The target is a bacterial DUF4160 domain-containing protein.

Target sequence: MPAITRFRGLNIGIYTADHRPAHVHVEGAGLLIVFYLNCWTGPVAIRESYGANSKTEKQVANFLNENLQLLCTAWENFHGDPT

Starting antibody Fv, numbered sequentially within VH and VL: VH: QVQLVQSGAEVKKPGSSVKVSCKASGGTSSRYIVGWVRQAPGQGLEWVGSVFPSKGITNYARKFQGRVTITADKSSNIAYMELTSLRFEDTAVYYCARNPGPGSPGGGGGGYYDFEVWGQGTTVTVSS VL: QSALTQPPSASGSPGQSVTISCTGTYNDIGGNNAVSWYQQHAGKVPKLMIFEVSIRASGVPDRFSGSKSGNTASLTVSGLQAEDEADYYCSSFNTEEKKLVFGGGTKLTVL

Here is the predicted structure of the unmutated complex.
Amino acid sequence: MPAITRFRGLNIGIYTADHRPAHVHVEGAGLLIVFYLNCWTGPVAIRESYGANSKTEKQVANFLNENLQLLCTAWENFHGDPT
Amino acid sequence: QVQLVQSGAEVKKPGSSVKVSCKASGGTSSRYIVGWVRQAPGQGLEWVGSVFPSKGITNYARKFQGRVTITADKSSNIAYMELTSLRFEDTAVYYCARNPGPGSPGGGGGGYYDFEVWGQGTTVTVSS
Amino acid sequence: QSALTQPPSASGSPGQSVTISCTGTYNDIGGNNAVSWYQQHAGKVPKLMIFEVSIRASGVPDRFSGSKSGNTASLTVSGLQAEDEADYYCSSFNTEEKKLVFGGGTKLTVL
Repeated sequence: MPAITRFRGLNIGIYTADHRPAHVHVEGAGLLIVFYLNCWTGPVAIRESYGANSKTEKQVANFLNENLQLLCTAWENFHGDPT
Repeated sequence: QVQLVQSGAEVKKPGSSVKVSCKASGGTSSRYIVGWVRQAPGQGLEWVGSVFPSKGITNYARKFQGRVTITADKSSNIAYMELTSLRFEDTAVYYCARNPGPGSPGGGGGGYYDFEVWGQGTTVTVSS
Repeated sequence: QSALTQPPSASGSPGQSVTISCTGTYNDIGGNNAVSWYQQHAGKVPKLMIFEVSIRASGVPDRFSGSKSGNTASLTVSGLQAEDEADYYCSSFNTEEKKLVFGGGTKLTVL
């Protein structure tokens, strides 16, 4: 998984062998969260969440929303149309 | 082309425990979840729980919380499901299943709970 | 504990279309696309047919399609064939409980 960016020690990445709709994987020690990006306007939404509490989920979601253009552009470079 | 082979059928008494194994062969991804799904005779599919071996994360259905322990040994590619305090209604076929793993060659779509590969099932019978 | 609601049975004649519904809550279906469909022939293991609401798994013919509207997902089998006679289960990841849930299953009969 190529990491696109990081947040508080969590890797945020996109797998090159993946499918629409556009999403990112958030990975750290003891947690994994998958967010739909809902490009290009957001807001991001959780697809799956493991090992994270609601506070962490909200903090990551806020970060992803703030960086949505970067993340949607990265998805488009790997997979084409993110919508 | 991951294959999952499960341990053999078991007959157990009420109040005892069962531990079912699931050995994976093939496949190249290290990022996968192993899920356990059961099916009582004539009934539907019921998720028991899952483990994400690379992160050590487990997730159990509320119904089984406190009675189930799901583990995995990454080095041997064997996952286990142990169910304790067995009851007559625990009689079922227990399947292990897994996604092919995001980023896997030839199979990198879907979510972690999209079970593309299934074991043959292990029949557990709880009987006096 | 919630389960997804499916009709217990559905039927159609060869060549026709049949749609099987799967209804949950906003946290089951309406708010995300983590919806899958499994086919199970009698005595066999389940087979993943559809994931992410509408994406066909490898080797699944395009006469199987999925969609959703609101809190209801649908599996449509067009050009119905005898080998489509099986049990069909939907599943989703509930984002509130953080748990996987299955529907009760639908027995599809080809008349």

Every structure here is predicted, and every effect comes from comparing modelled interfaces rather than from measurement.

What follows from changing VH isoleucine 57 to leucine and VH tyrosine 113 to phenylalanine?

Result: Predicted binding is about the same, so the starting design remains the template. In CDR-H2, Leu57 covers target Gly30, Leu31 and Tyr50 as isoleucine does. In CDR-H3, Phe113 keeps the contact with Tyr50 and adds Glu48. Both edits largely preserve size and hydrophobicity.

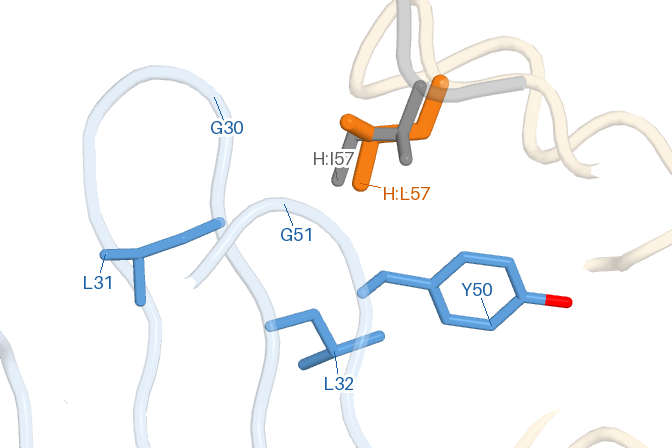
VH isoleucine 57 to leucine near target Leu31 and Tyr50, with the old side chain gray, the new orange and the target blue. The close-ups each come from a single predicted structure, whose polar contacts are dashed; the discussion ignores those that don't recur across predictions.

What about VH tyrosine 113 to serine with VL threonine 95 to valine?

Result: This design is predicted to bind far better and becomes the template. Ser113 hydrogen-bonds to target Tyr50 where the larger ring lay against it, and the VH Gly110 backbone gains a bond to target His19. Val95, in CDR-L3, only grazes target Ile46 and Arg47, like threonine. A small polar group may suit Tyr50, but neither edit is tested alone.

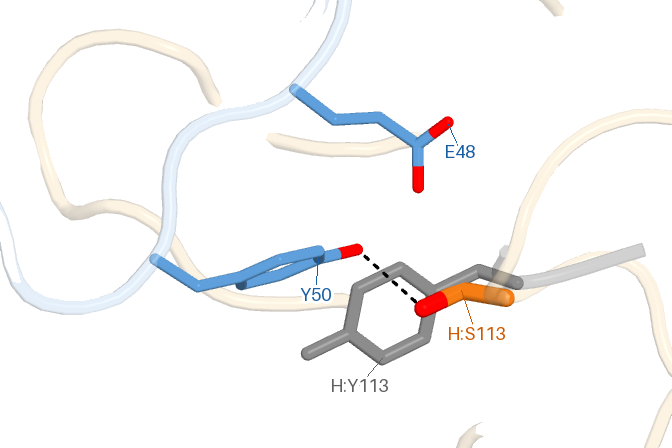
VH tyrosine 113 to serine beside target Glu48 and Tyr50.

How does VH phenylalanine 52 to tryptophan fare?

Result: It probably binds worse in the prediction, and the template stays. Either CDR-H2 ring rests on target Leu32, so the extra bulk reaches nothing new. Target Tyr50 loses VH Ile33 and gains VH Asn59, suggesting a local shift.

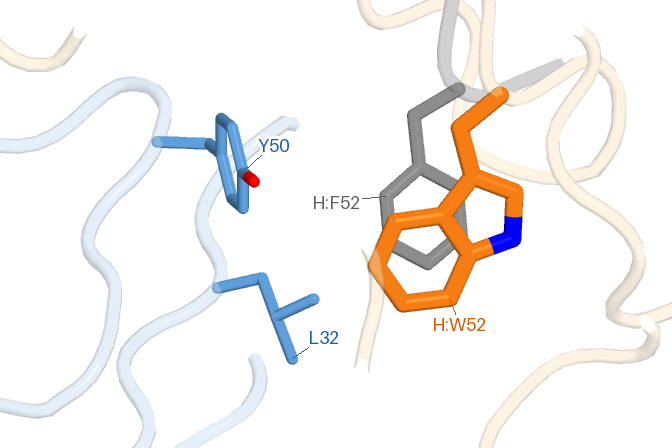
VH phenylalanine 52 to tryptophan near target Leu32 and Tyr50.

What does VH tyrosine 112 to glycine do?

Result: The design is predicted to bind worse and is set aside. This CDR-H3 tyrosine spans His25, Leu32, Val34, Glu48 and Tyr50 on the target's strands, and its backbone bonds to Glu48. Glycine merely brushes Glu48, presumably leaving a partly hydrophobic surface uncovered.

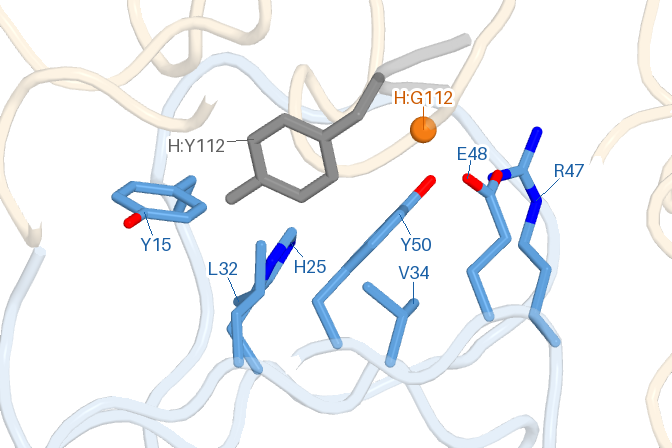
VH tyrosine 112 to glycine among target His25, Leu32, Val34, Glu48 and Tyr50.

What happens with VH serine 104 to aspartate and VL alanine 34 to valine?

Result: Worse binding is predicted, so neither is kept. Asp104 loses serine's faint contact with target Ala17. Val34, in CDR-L1, reaches target Arg47 and Glu48, but VL Glu52 stops packing against target Pro21 and Tyr36. Valine may crowd its neighbours, though either edit could be responsible.

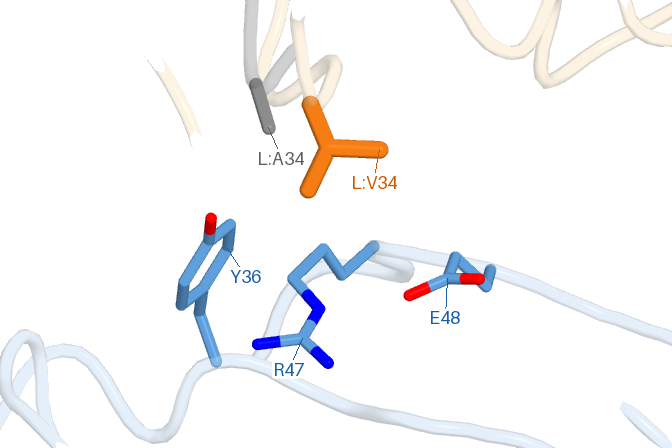
VL alanine 34 to valine near target Tyr36, Arg47 and Glu48.

What comes of VH glycine 110 to aspartate?

Result: It is predicted to bind worse, and the template stands. Glycine offers a backbone bond to target His19. Aspartate bonds to His19 and His23 and forms a salt bridge with Arg47, but lies close to target Asp18. Repulsion between like charges, or lost loop flexibility, may outweigh the new bonds.

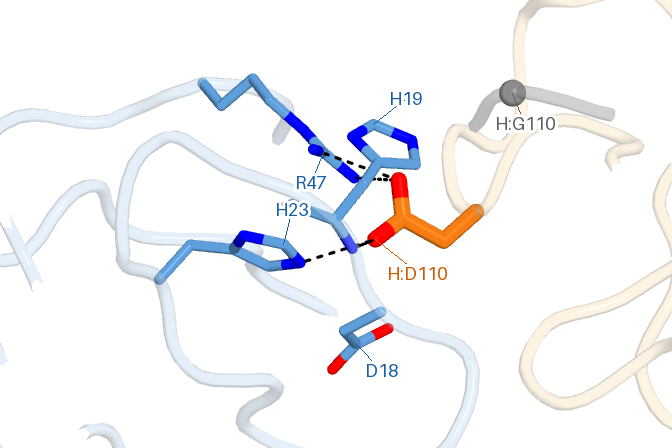
VH glycine 110 to aspartate near target Asp18, His19, His23 and Arg47, with the old binder laid onto the new pose.

How do VH serine 113 to valine and VL phenylalanine 93 to isoleucine perform?

Result: The pair is predicted to bind far worse and is dropped. Valine has no hydroxyl to keep serine's bond to target Tyr50. In CDR-L3, Phe93 contacts target Glu48 and Tyr50, whereas isoleucine reaches only Glu48. VH Ile33 also leaves Tyr50, so the losses converge on one target ring.

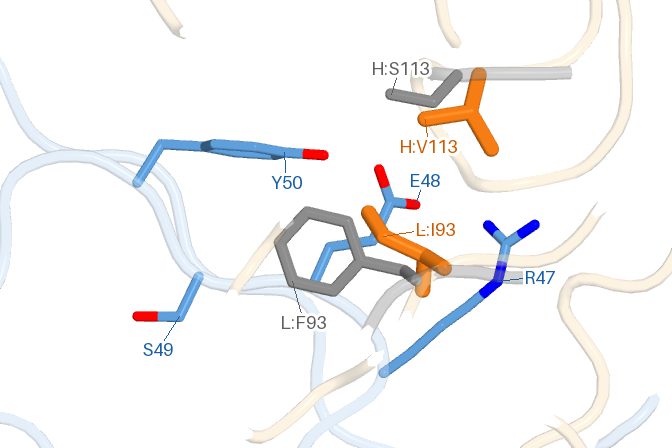
VH serine 113 to valine and VL phenylalanine 93 to isoleucine near target Glu48 and Tyr50.

And VH tyrosine 112 to asparagine with VL phenylalanine 93 to tryptophan?

Result: The template holds, as this design is predicted to bind far worse. Asn112 hydrogen-bonds to target Glu48 and Tyr50 but gives up the packing on His25, Leu32 and Val34. Trp93 keeps Glu48 and loses Tyr50. Polar bonds seem a poor substitute for the tyrosine ring, though tryptophan may share the blame.

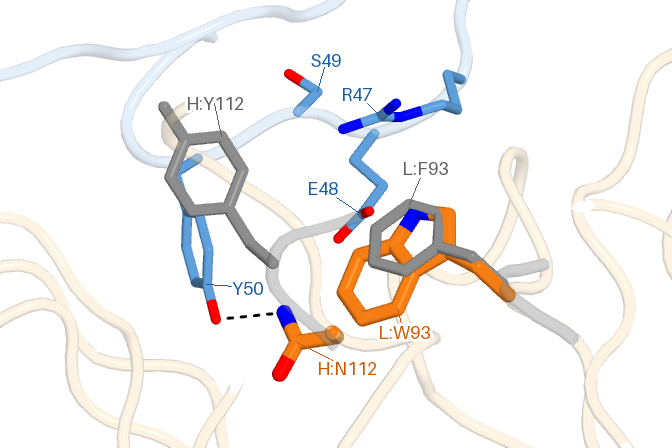
VH tyrosine 112 to asparagine and VL phenylalanine 93 to tryptophan near target Glu48 and Tyr50, with the old binder laid onto the new pose.

What about VH isoleucine 57 to tyrosine with VH proline 102 to tyrosine?

Result: Predicted binding is far worse, and both are discarded. Tyr57 lies against target Tyr50 and Gly51, abandoning Gly30 and Leu31. Tyr102 meets target Tyr15 and His25 just as proline does, but may leave CDR-H3 less constrained. The two effects cannot be separated.

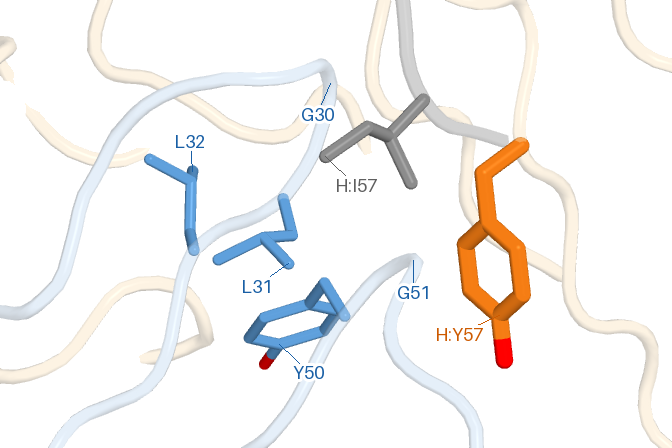
VH isoleucine 57 to tyrosine near target Gly30, Leu31, Tyr50 and Gly51.

What follows from VH glycine 103 to proline and VL asparagine 32 to tyrosine?

Result: This design is predicted to bind far worse and goes no further. Gly103 bonds backbone to backbone with target Ala17; proline, which lacks an amide hydrogen and restricts the loop, makes no steady contact. In CDR-L1, Asn32 fits against target Tyr36 and Ala45, while the bulkier tyrosine only skims Ile46. Either loss could matter.

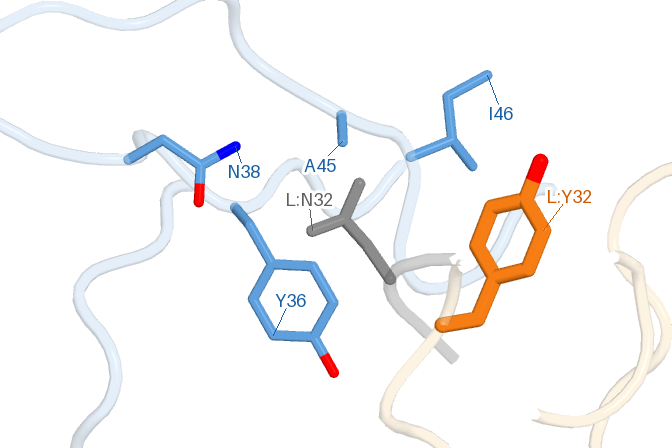
VL asparagine 32 to tyrosine near target Tyr36, Ala45 and Ile46.

How does VL glutamate 52 to tyrosine fare?

Result: It is predicted to bind worse, so glutamate stays. This CDR-L2 acid forms a salt bridge with target Arg47, bonds to Tyr36 and touches His19 and Pro21. Tyrosine keeps His19 and hydrogen-bonds to Arg47, but loses Tyr36, Pro21 and the charge pairing, which plausibly explains the decline.

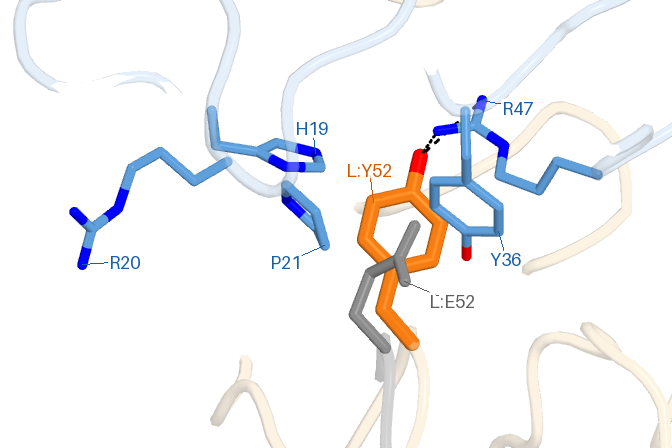
VL glutamate 52 to tyrosine near target His19, Pro21, Tyr36 and Arg47.

What does VH isoleucine 33 to valine do?

Result: Predicted binding hardly changes, and the template is retained. One carbon shorter, this CDR-H1 side chain no longer reaches target Tyr50, so that contact appears to contribute little.

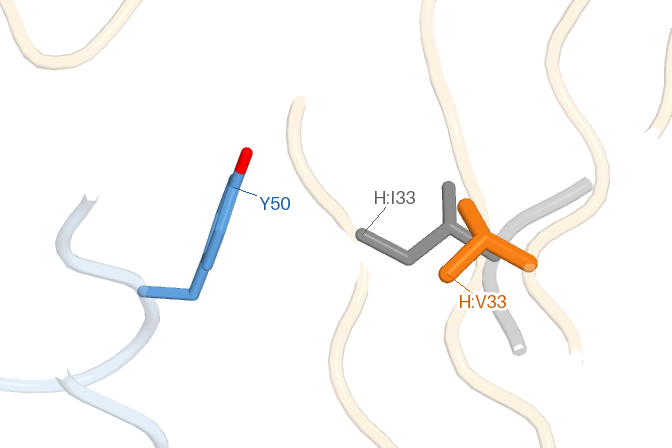
VH isoleucine 33 to valine beside target Tyr50.

What comes of VH isoleucine 57 to valine with VH serine 104 to proline?

Result: The pair is predicted to bind worse and is not kept. Val57 loses target Leu31 and Tyr50 and only grazes Gly30 and Gly51. Pro104, like serine, makes little contact. Valine may be too short, or proline may distort CDR-H3.

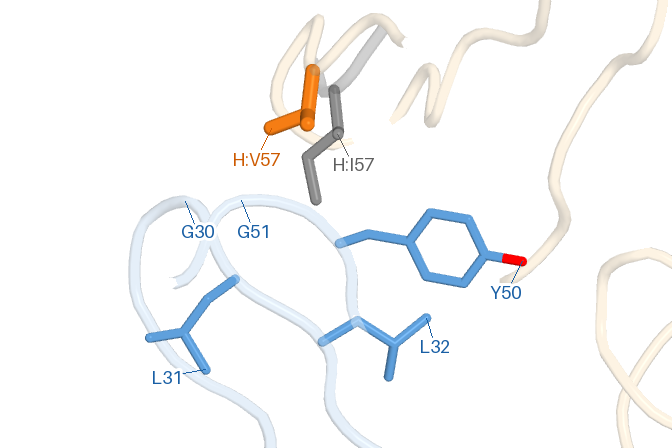
VH isoleucine 57 to valine near target Gly30, Leu31, Tyr50 and Gly51.

And VH isoleucine 57 to serine with VH glycine 103 to histidine?

Result: The prediction is for worse binding, leaving the template unchanged. Ser57 trades hydrophobic packing for a bond to the backbone of target Gly30. His103 trades the bond to target Ala17 for contact with Tyr15. Together, the new contacts apparently fail to repay the old.

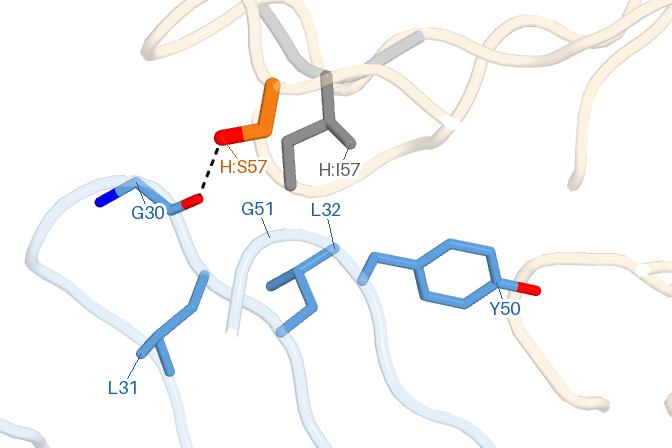
VH isoleucine 57 to serine near target Gly30, Leu31 and Tyr50.

What happens with VH arginine 31 to asparagine and VH glycine 103 to threonine?

Result: Binding is predicted to be about level, and the template stays. In CDR-H1, Arg31 bonds to and lies against target Tyr15 and forms a salt bridge with Glu27; asparagine simply hydrogen-bonds to Glu27. Thr103 touches Tyr15 but loses the Ala17 bond, and the VH Gly110 bond to His19 also disappears.

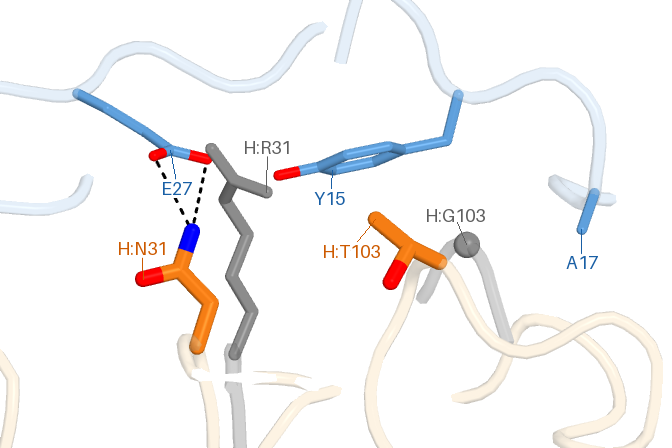
VH arginine 31 to asparagine and VH glycine 103 to threonine near target Tyr15, Ala17 and Glu27.

What about VH arginine 31 to asparagine alone?

Result: This design is predicted to bind better and becomes the template. Asn31 again hydrogen-bonds to target Glu27, and VH Ile57 extends its contact to target Gly51. The contacts do not clearly explain why giving up a salt bridge helps. The comparison does suggest that Thr103 cancels this gain in the previous design.

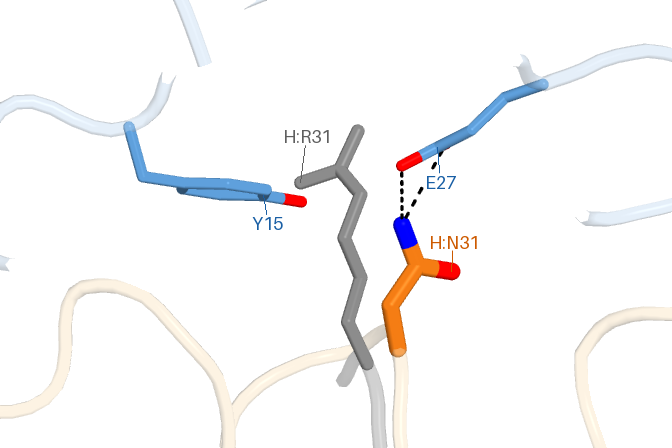
VH arginine 31 to asparagine near target Tyr15 and Glu27.

How do VH proline 102 to tyrosine and VH glycine 109 to leucine perform?

Result: They are predicted to bind far worse and are left out. Tyr102 retains target Tyr15 and His25, and Leu109 engages the target's Ala17, Asp18 and His19 loop, which glycine scarcely meets. However, VH Asn31 loses target Glu27, VH Gly103 loses Ala17 and VL Asn32 loses Tyr36. The added bulk may displace established contacts.

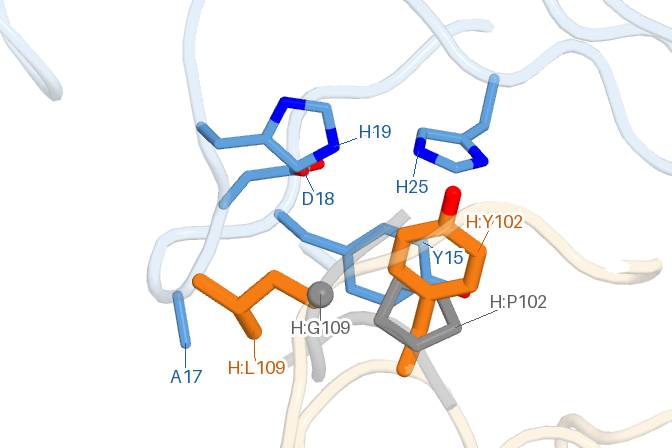
VH proline 102 to tyrosine and VH glycine 109 to leucine near target Tyr15, Ala17, Asp18, His19 and His25.

What does VL asparagine 32 to threonine do?

Result: Far worse binding is predicted, so asparagine stays. Threonine loses the close fit against target Tyr36 and Ala45, only brushing Tyr36, Ile46 and Arg47. Since tyrosine also loses that fit, asparagine's particular shape seems to matter.

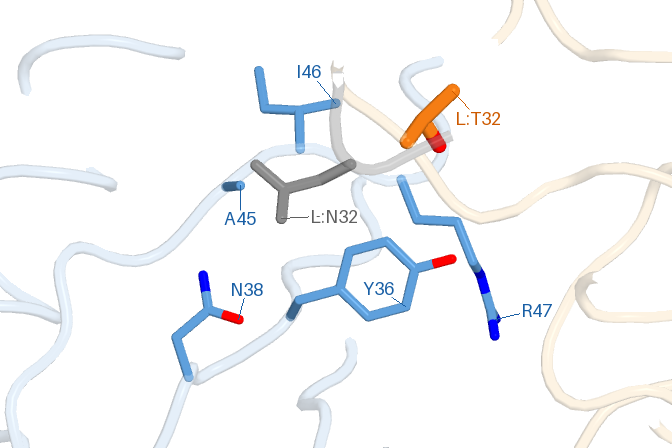
VL asparagine 32 to threonine near target Tyr36, Ala45, Ile46 and Arg47.

The best design carries VH arginine 31 to asparagine, VH tyrosine 113 to serine and VL threonine 95 to valine. It is predicted to bind far better than the start, with moderate confidence in the modelled interface.

Final sequence: VH: QVQLVQSGAEVKKPGSSVKVSCKASGGTSSNYIVGWVRQAPGQGLEWVGSVFPSKGITNYARKFQGRVTITADKSSNIAYMELTSLRFEDTAVYYCARNPGPGSPGGGGGGYSDFEVWGQGTTVTVSS VL: QSALTQPPSASGSPGQSVTISCTGTYNDIGGNNAVSWYQQHAGKVPKLMIFEVSIRASGVPDRFSGSKSGNTASLTVSGLQAEDEADYYCSSFNVEEKKLVFGGGTKLTVL

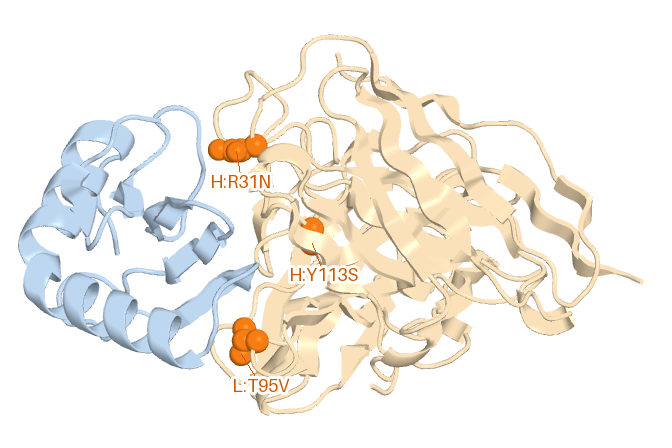
The final complex, with the target pale blue, the binder pale orange and side chains that differ from the start as orange spheres.

The predictions favor a binder that covers the target's strands with the aromatic VH Tyr112 and surrounds target Tyr50 with a small hydroxyl at VH 113, phenylalanine at VL 93 and isoleucine or leucine at VH 57, although those last three preferences rest on paired edits. Target Arg47 and Tyr36 suit the acidic VL Glu52, with the compact VL Asn32 against Tyr36 and Ala45. Target Glu27 suits asparagine at VH 31, alongside its salt bridge to VH Lys55.

They also favor keeping CDR-H3 slim beside the target's Tyr15 to His19 loop, with proline at VH 102 and glycines at 103, 109 and 110. Avoid an acid near target Asp18, larger rings that reach nothing new, and trading close hydrophobic packing for isolated hydrogen bonds.